Biochemist: A tyrosine on a helix, surrounded by lysines, marks this site on a helix-turn-helix domain-containing protein from Clostridiaceae.

The target is: MNSSSEPLLYTVSEVATILKINKNSVYLLLKKGLLKGLKLGSMKIPRKELIEFIEDNTGKDLTDLDDIKDLTF

The starting minibinder, with 89 residues, is: SNEKVKEFIDILDDFMDDDDITATDVNQILDDFFQNHLRNLRNGEAAREVFDRLKQAFARLIQQTDEGDRQRAKRRIRRELRRLARLLA

Structure prediction before any mutation:
Amino acid sequence: MNSSSEPLLYTVSEVATILKINKNSVYLLLKKGLLKGLKLGSMKIPRKELIEFIEDNTGKDLTDLDDIKDLTF
Amino acid sequence: SNEKVKEFIDILDDFMDDDDITATDVNQILDDFFQNHLRNLRNGEAAREVFDRLKQAFARLIQQTDEGDRQRAKRRIRRELRRLARLLA
């Protein structure tokens, strides 16, 4: 499988779709510093930063960004 | 708290530059913030009035293609955000 067509930067809407969350939640992730973006006219999220966010937070419950917990079974 | 209010206002400021923003996005964040943070405040009615004006101003921005009209809509949004900041200070 070839992924060469993937963009280097995503809009907030694209990240919301990828993460299956609403756009407001993406902006909250950015404001809390959990997801890193860059302002280029509008907010953009580098693909690398989105991948790192997923990797860094796998195993966590991010329901409340002021009280992040480990997932438990 | 003041940090939650500042965070909220910063997000609404970012919405003005989001080319894909919808009325649903704006209504969702405004309604969620009101329900979670403002429902029982003495200033709740005044804050609701500012929220209603913000919804209208964003709806105008979303509809505008002319850059002058877009800037006018953005200036109105900034004015309402300043009012909201004062009400919640």

How do they meet?

Structural biologist: The binder's first helix lies against the target's Y27 and L28, while its acidic residues pair with the target's K23, K31, K32 and K39. All structures and outcomes here are computed, with each effect judged from a predicted interface rather than measured. Every candidate modifies the template, meaning the best binder so far, and is compared with it.

Biochemist: Take K4L+I11V. The binder's K4 forms a salt bridge with the target's D66, and I11 rests against the target's Y27, L28 and K31. Is binding preserved?

Structural biologist: No, it's predicted to fall, and no reliable pose emerges. Losing the charge pair or shortening the hydrophobic side chain could each be responsible.

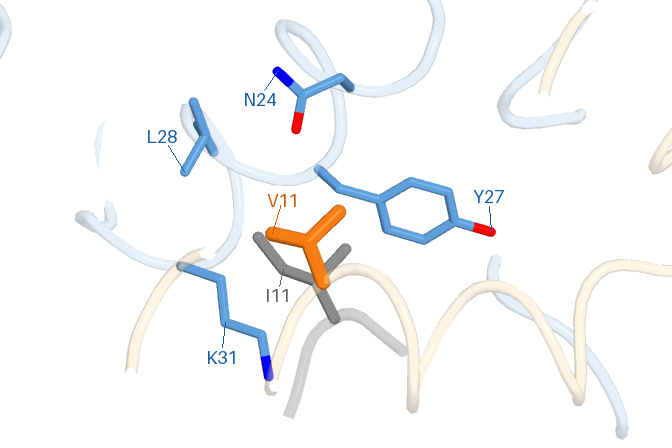
I11V beside the target's N24, Y27, L28 and K31, with the old side chain gray, the new one orange and target residues blue. Dashes in these pictures mark polar contacts in a single prediction; only those that persist from model to model count as bonds in the text.

Biochemist: How would you rate D10E+I21F? D10 only grazes the target's K31, and I21, in a loop, grazes its K23.

Structural biologist: Harmful, the prediction suggests. Both contacts stay marginal. The binder's D19 gains a hydrogen bond to the target's S42, and D20 a salt bridge to K23, so the contacts don't explain the decline.

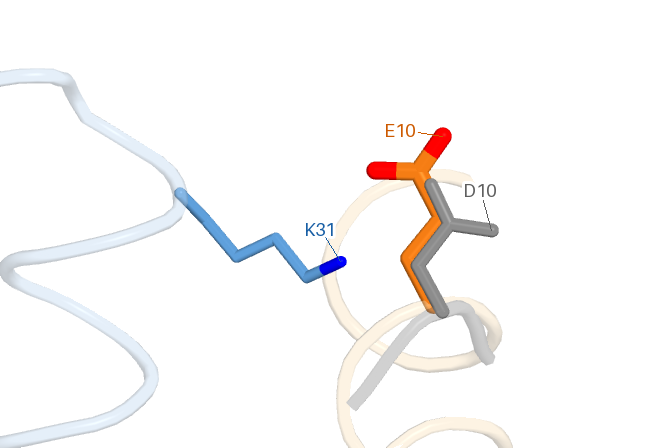
D10E beside the target's K31.

Biochemist: In the binder's second helix, I29 leans on the target's N24. Is binding gained or reduced with I29F?

Structural biologist: Gained, as modelled, so this becomes the template. F29 still meets N24, and the binder's E7 settles against the target's K32, though some packing with its N22 and K23 goes. A flat ring may cover the asparagine's amide better than a branched chain does.

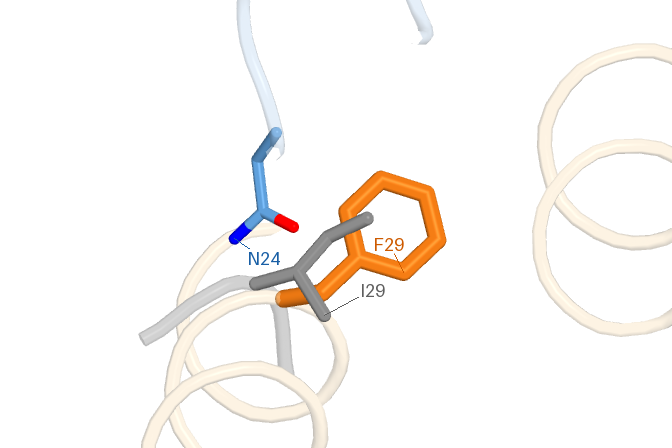
I29F beside the target's N24.

Biochemist: Does I11S+D18Q raise, lower or preserve binding? Besides I11's packing, it involves the loop residue D18, which pairs with the target's K23 and hydrogen-bonds to its Y27.

Structural biologist: It lowers predicted binding sharply, leaving no credible placement. Serine gives up hydrophobic surface and glutamine gives up the charge; either could matter.

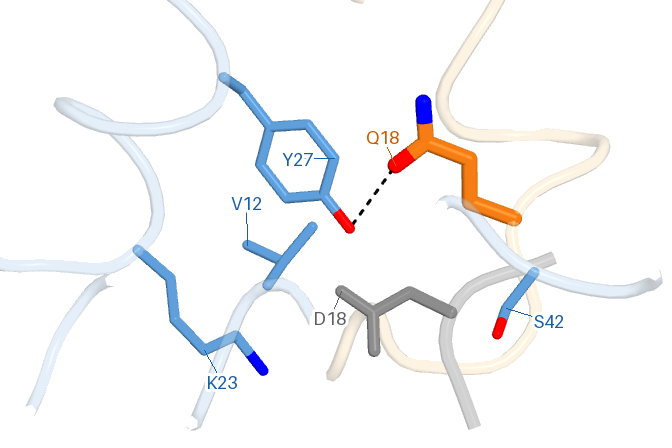
D18Q with the target's V12, K23, Y27 and S42.

Biochemist: K4 pairs with the target's D66 but also sits near its positive K32. Does K4R compromise recognition?

Structural biologist: No, predicted recognition is about the same. Arginine keeps the D66 salt bridge and is no longer close to K32. Either positive side chain seems to serve, and the template keeps lysine.

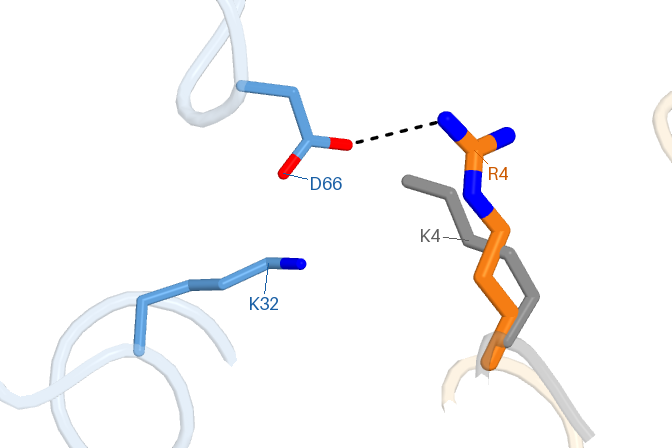
K4R with the target's K32 and D66.

Biochemist: E7 lies along the target's K31 and K32, forming a salt bridge with the latter, while I21 just brushes its K23. Is binding preserved in E7A+I21R?

Structural biologist: No, it's predicted to be greatly reduced, with no dependable pose. Alanine cannot pair with K32, and arginine brings positive charge near K23, but I can't separate those effects.

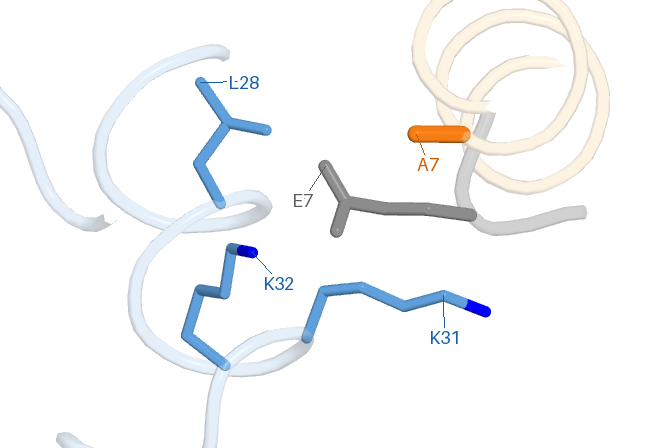
E7A with the target's L28, K31 and K32.

Biochemist: At the same positions, rate E7D+I21A.

Structural biologist: Most likely very harmful; again the prediction finds no convincing arrangement. Aspartate keeps the charge but has less reach and suits helices less well. Trimming I21 might also unsettle the binder's loop.

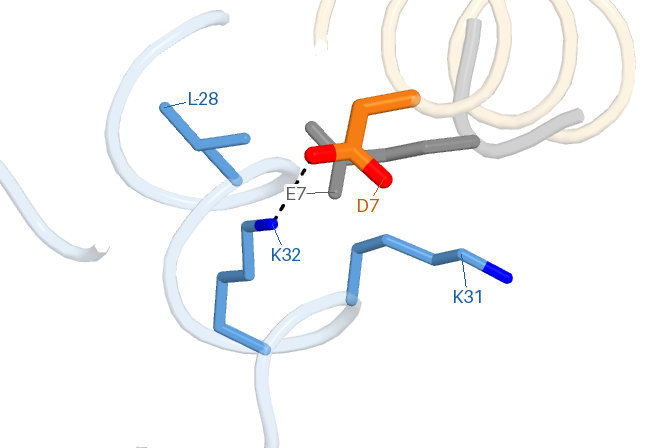
E7D with the target's L28, K31 and K32.

Biochemist: I11 and D18 both touch the target's Y27. Is binding gained or reduced with I11M+D18S?

Structural biologist: Heavily reduced in the prediction, and the binder's position becomes uncertain. Methionine is hydrophobic but may lack isoleucine's fit, while serine cannot form the salt bridge to the target's K23.

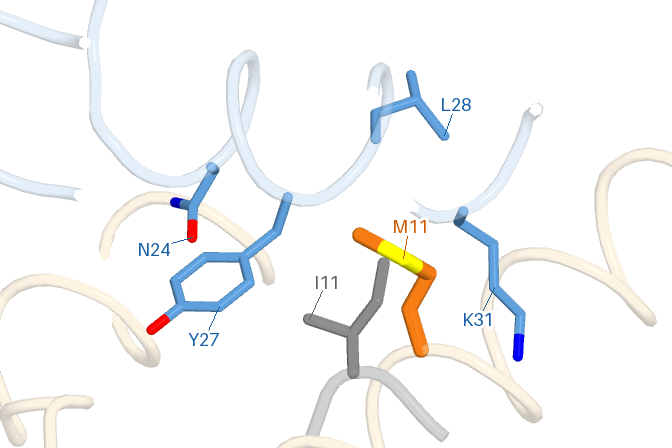
I11M with the target's N24, Y27, L28 and K31.

Biochemist: D14 touches the target's Y27 and forms salt bridges with its K31 and K39. Which way does D14M+D18S move binding?

Structural biologist: It lowers it, by the prediction. M14 still touches Y27 and S18 still hydrogen-bonds to it, but their salt bridges are gone, and new loop contacts apparently don't compensate. Since a pose survives with D18S here, I11M looks more suspect in the previous candidate.

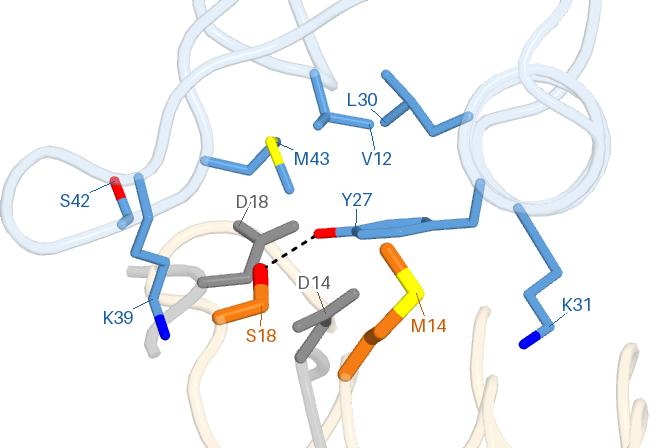
D14M+D18S with the target's V12, Y27, L30, K31, K39, S42 and M43.

Biochemist: The binder's F15 also rests against the target's Y27. Does F15L compromise recognition?

Structural biologist: Yes, predicted recognition suffers. Leucine still reaches Y27, so the contacts alone don't say why.

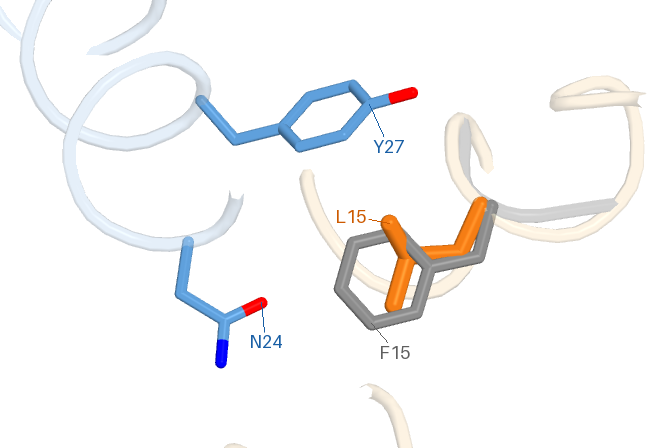
F15L beside the target's N24 and Y27.

Biochemist: In the loop, D20 makes a backbone hydrogen bond with the target's K23. Is binding preserved with D20W?

Structural biologist: No, it's expected to weaken. Tryptophan keeps that bond and reaches the target's T11 and S13, but the binder's D18 loses its salt bridge to K23. The added bulk may disturb the loop more than its packing repays.

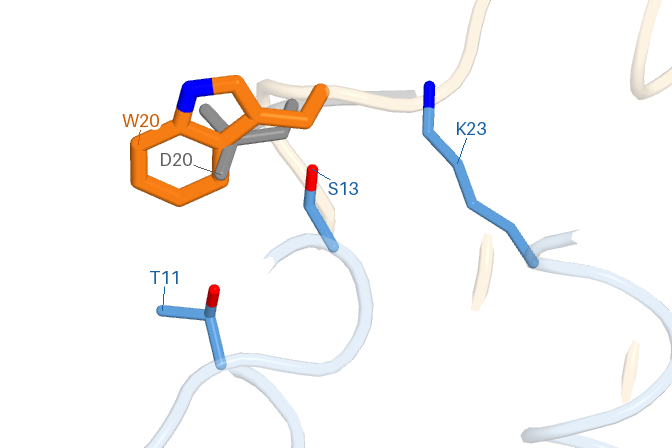
D20W with the target's T11, S13 and K23.

Biochemist: Rate I11N, at the isoleucine nestled among the target's Y27, L28 and K31.

Structural biologist: Severely harmful, as computed, with no trustworthy pose. This replacement comes alone, so position 11 itself matters. A polar amide probably fits poorly against a ring, a leucine and the hydrocarbon stem of a lysine. Together with the valine, serine and methionine candidates, it suggests that shape may count too.

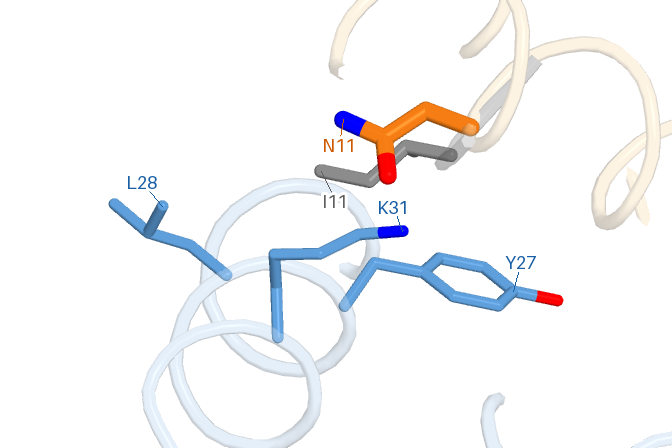
I11N with the target's Y27, L28 and K31.

Biochemist: In the template, E7 and D10 both touch the target's K31, and E7 pairs with its K32. Is binding gained or reduced with E7P+D10P?

Structural biologist: Reduced, in the prediction. P10 still meets K31, but P7 hardly does, and both the K32 salt bridge and K4's link to the target's D66 vanish. Prolines probably distort this helix. A pose persists without E7, though, so the I21 replacements may have contributed to those earlier, larger losses.

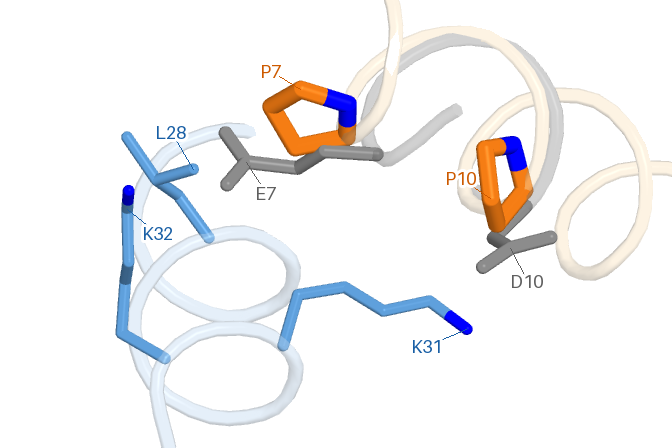
E7P+D10P with the target's L28, K31 and K32.

Biochemist: D17 touches the target's K39 and S42, with a salt bridge to K39. Does D17H raise, lower or preserve binding?

Structural biologist: It lowers the predicted binding. Histidine merely skims the target's G41 and S42. Without a negative charge, it presumably has little to hold K39 with.

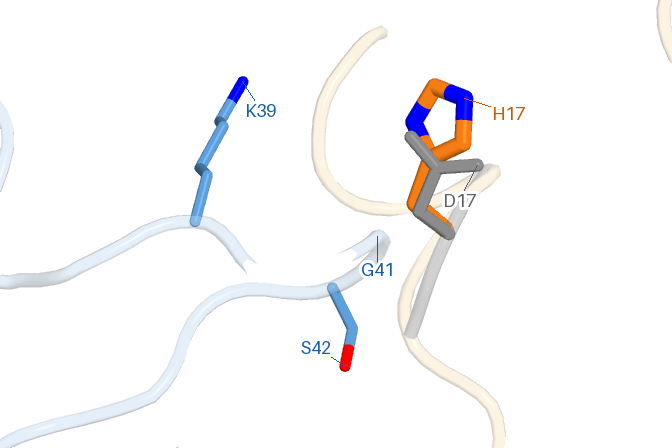
D17H with the target's K39, G41 and S42.

Biochemist: Consider D14W+N36K. D14 lies against the target's Y27 and pairs with its K31 and K39, while N36, in the binder's second helix, has no consistent contact. Is recognition compromised?

Structural biologist: No, predicted recognition improves greatly, and this becomes the template. W14 spreads across the target's Y27, L30, K31, K39 and M43. The salt bridges from position 14 go, as does the one between the binder's D25 and the target's K23. The broad indole plausibly fills a hydrophobic patch that aspartate and methionine leave mostly uncovered. K36 makes no lasting contact, so tryptophan is the likelier cause, although neither replacement appears alone.

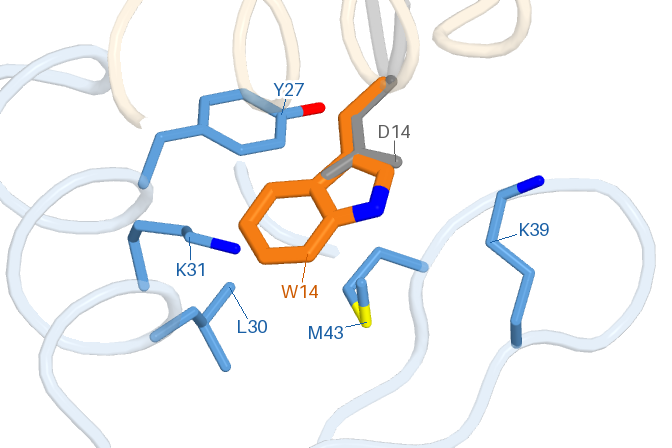
D14W with the target's Y27, L30, K31, K39 and M43.

Biochemist: F15 contacts the target's Y27, and I21 lightly touches its K23. Is binding preserved in F15M+I21N?

Structural biologist: No, it's modelled as weaker. M15 stays against Y27, and N21 hydrogen-bonds to K23 and Y27. The binder's D20 now pairs with K23, but D18 loses that salt bridge and its packing against Y27. The new bonds may come at the expense of a better loop arrangement, though I can't blame either replacement individually.

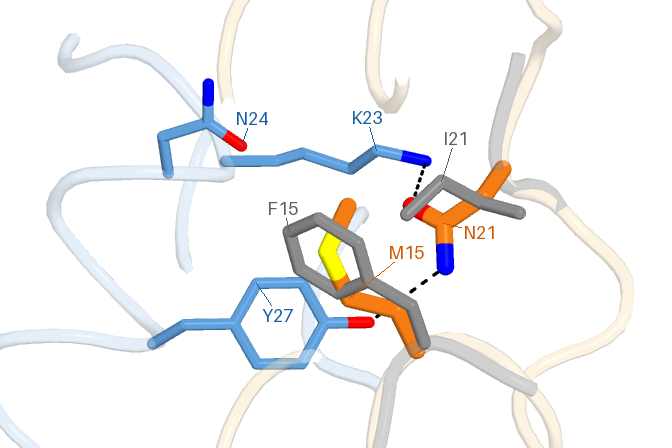
F15M+I21N with the target's K23, N24 and Y27.

Biochemist: How do you rate F15Q, at that same contact with the target's Y27?

Structural biologist: Neutral, most likely, going by the prediction, so the template keeps F15. Glutamine stays against Y27 and adds a hydrogen bond to the target's N24. That bond may offset the missing ring, something leucine cannot offer.

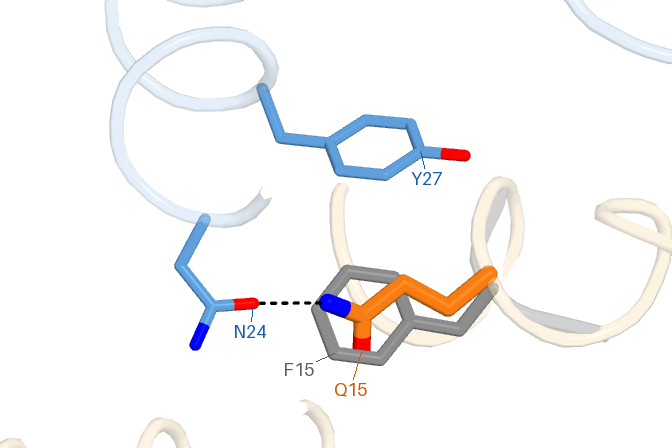
F15Q beside the target's N24 and Y27.

Biochemist: Which design is best overall?

Structural biologist: The one carrying D14W+I29F+N36K, which is predicted to bind far better than the starting design, with a confidently modelled interface.

Its sequence is: SNEKVKEFIDILDWFMDDDDITATDVNQFLDDFFQKHLRNLRNGEAAREVFDRLKQAFARLIQQTDEGDRQRAKRRIRRELRRLARLLA

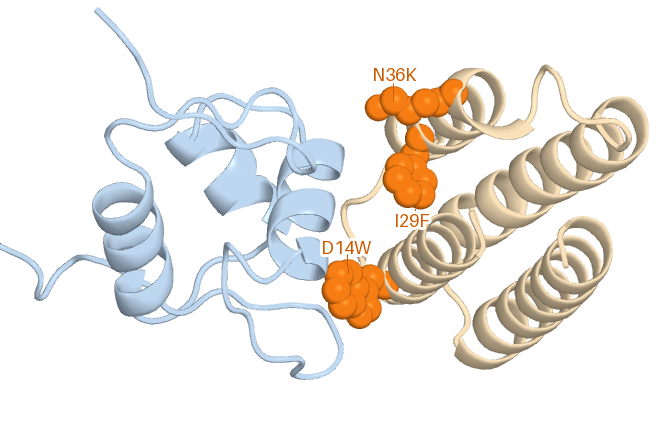
The whole final complex, with the target pale blue, the binder pale orange and the side chains that differ from the start as orange spheres.

Biochemist: So what does this target want from a binder?

Structural biologist: The predictions favor a hydrophobic center around the target's Y27. On the binder, that means isoleucine at 11, facing the target's L28, and probably tryptophan at 14, reaching its L30 and M43. Position 15 takes phenylalanine or glutamine, and phenylalanine at 29 suits the target's N24.

Around that center they favor complementary charges: the binder's E7 for the target's K32, D17 for K39, D18 for K23, and lysine or arginine at 4 for D66. The case for E7 and D18 rests on paired replacements, so it is less certain.

They disfavor a polar residue at 11, leucine at 15, histidine at 17, tryptophan at 20 and prolines in the first helix. Every candidate that replaces I21 also fares worse, though each carries another change. Extra contacts near the binder's loop are no guarantee of a predicted gain, particularly when D18 loses its hold on the target's K23.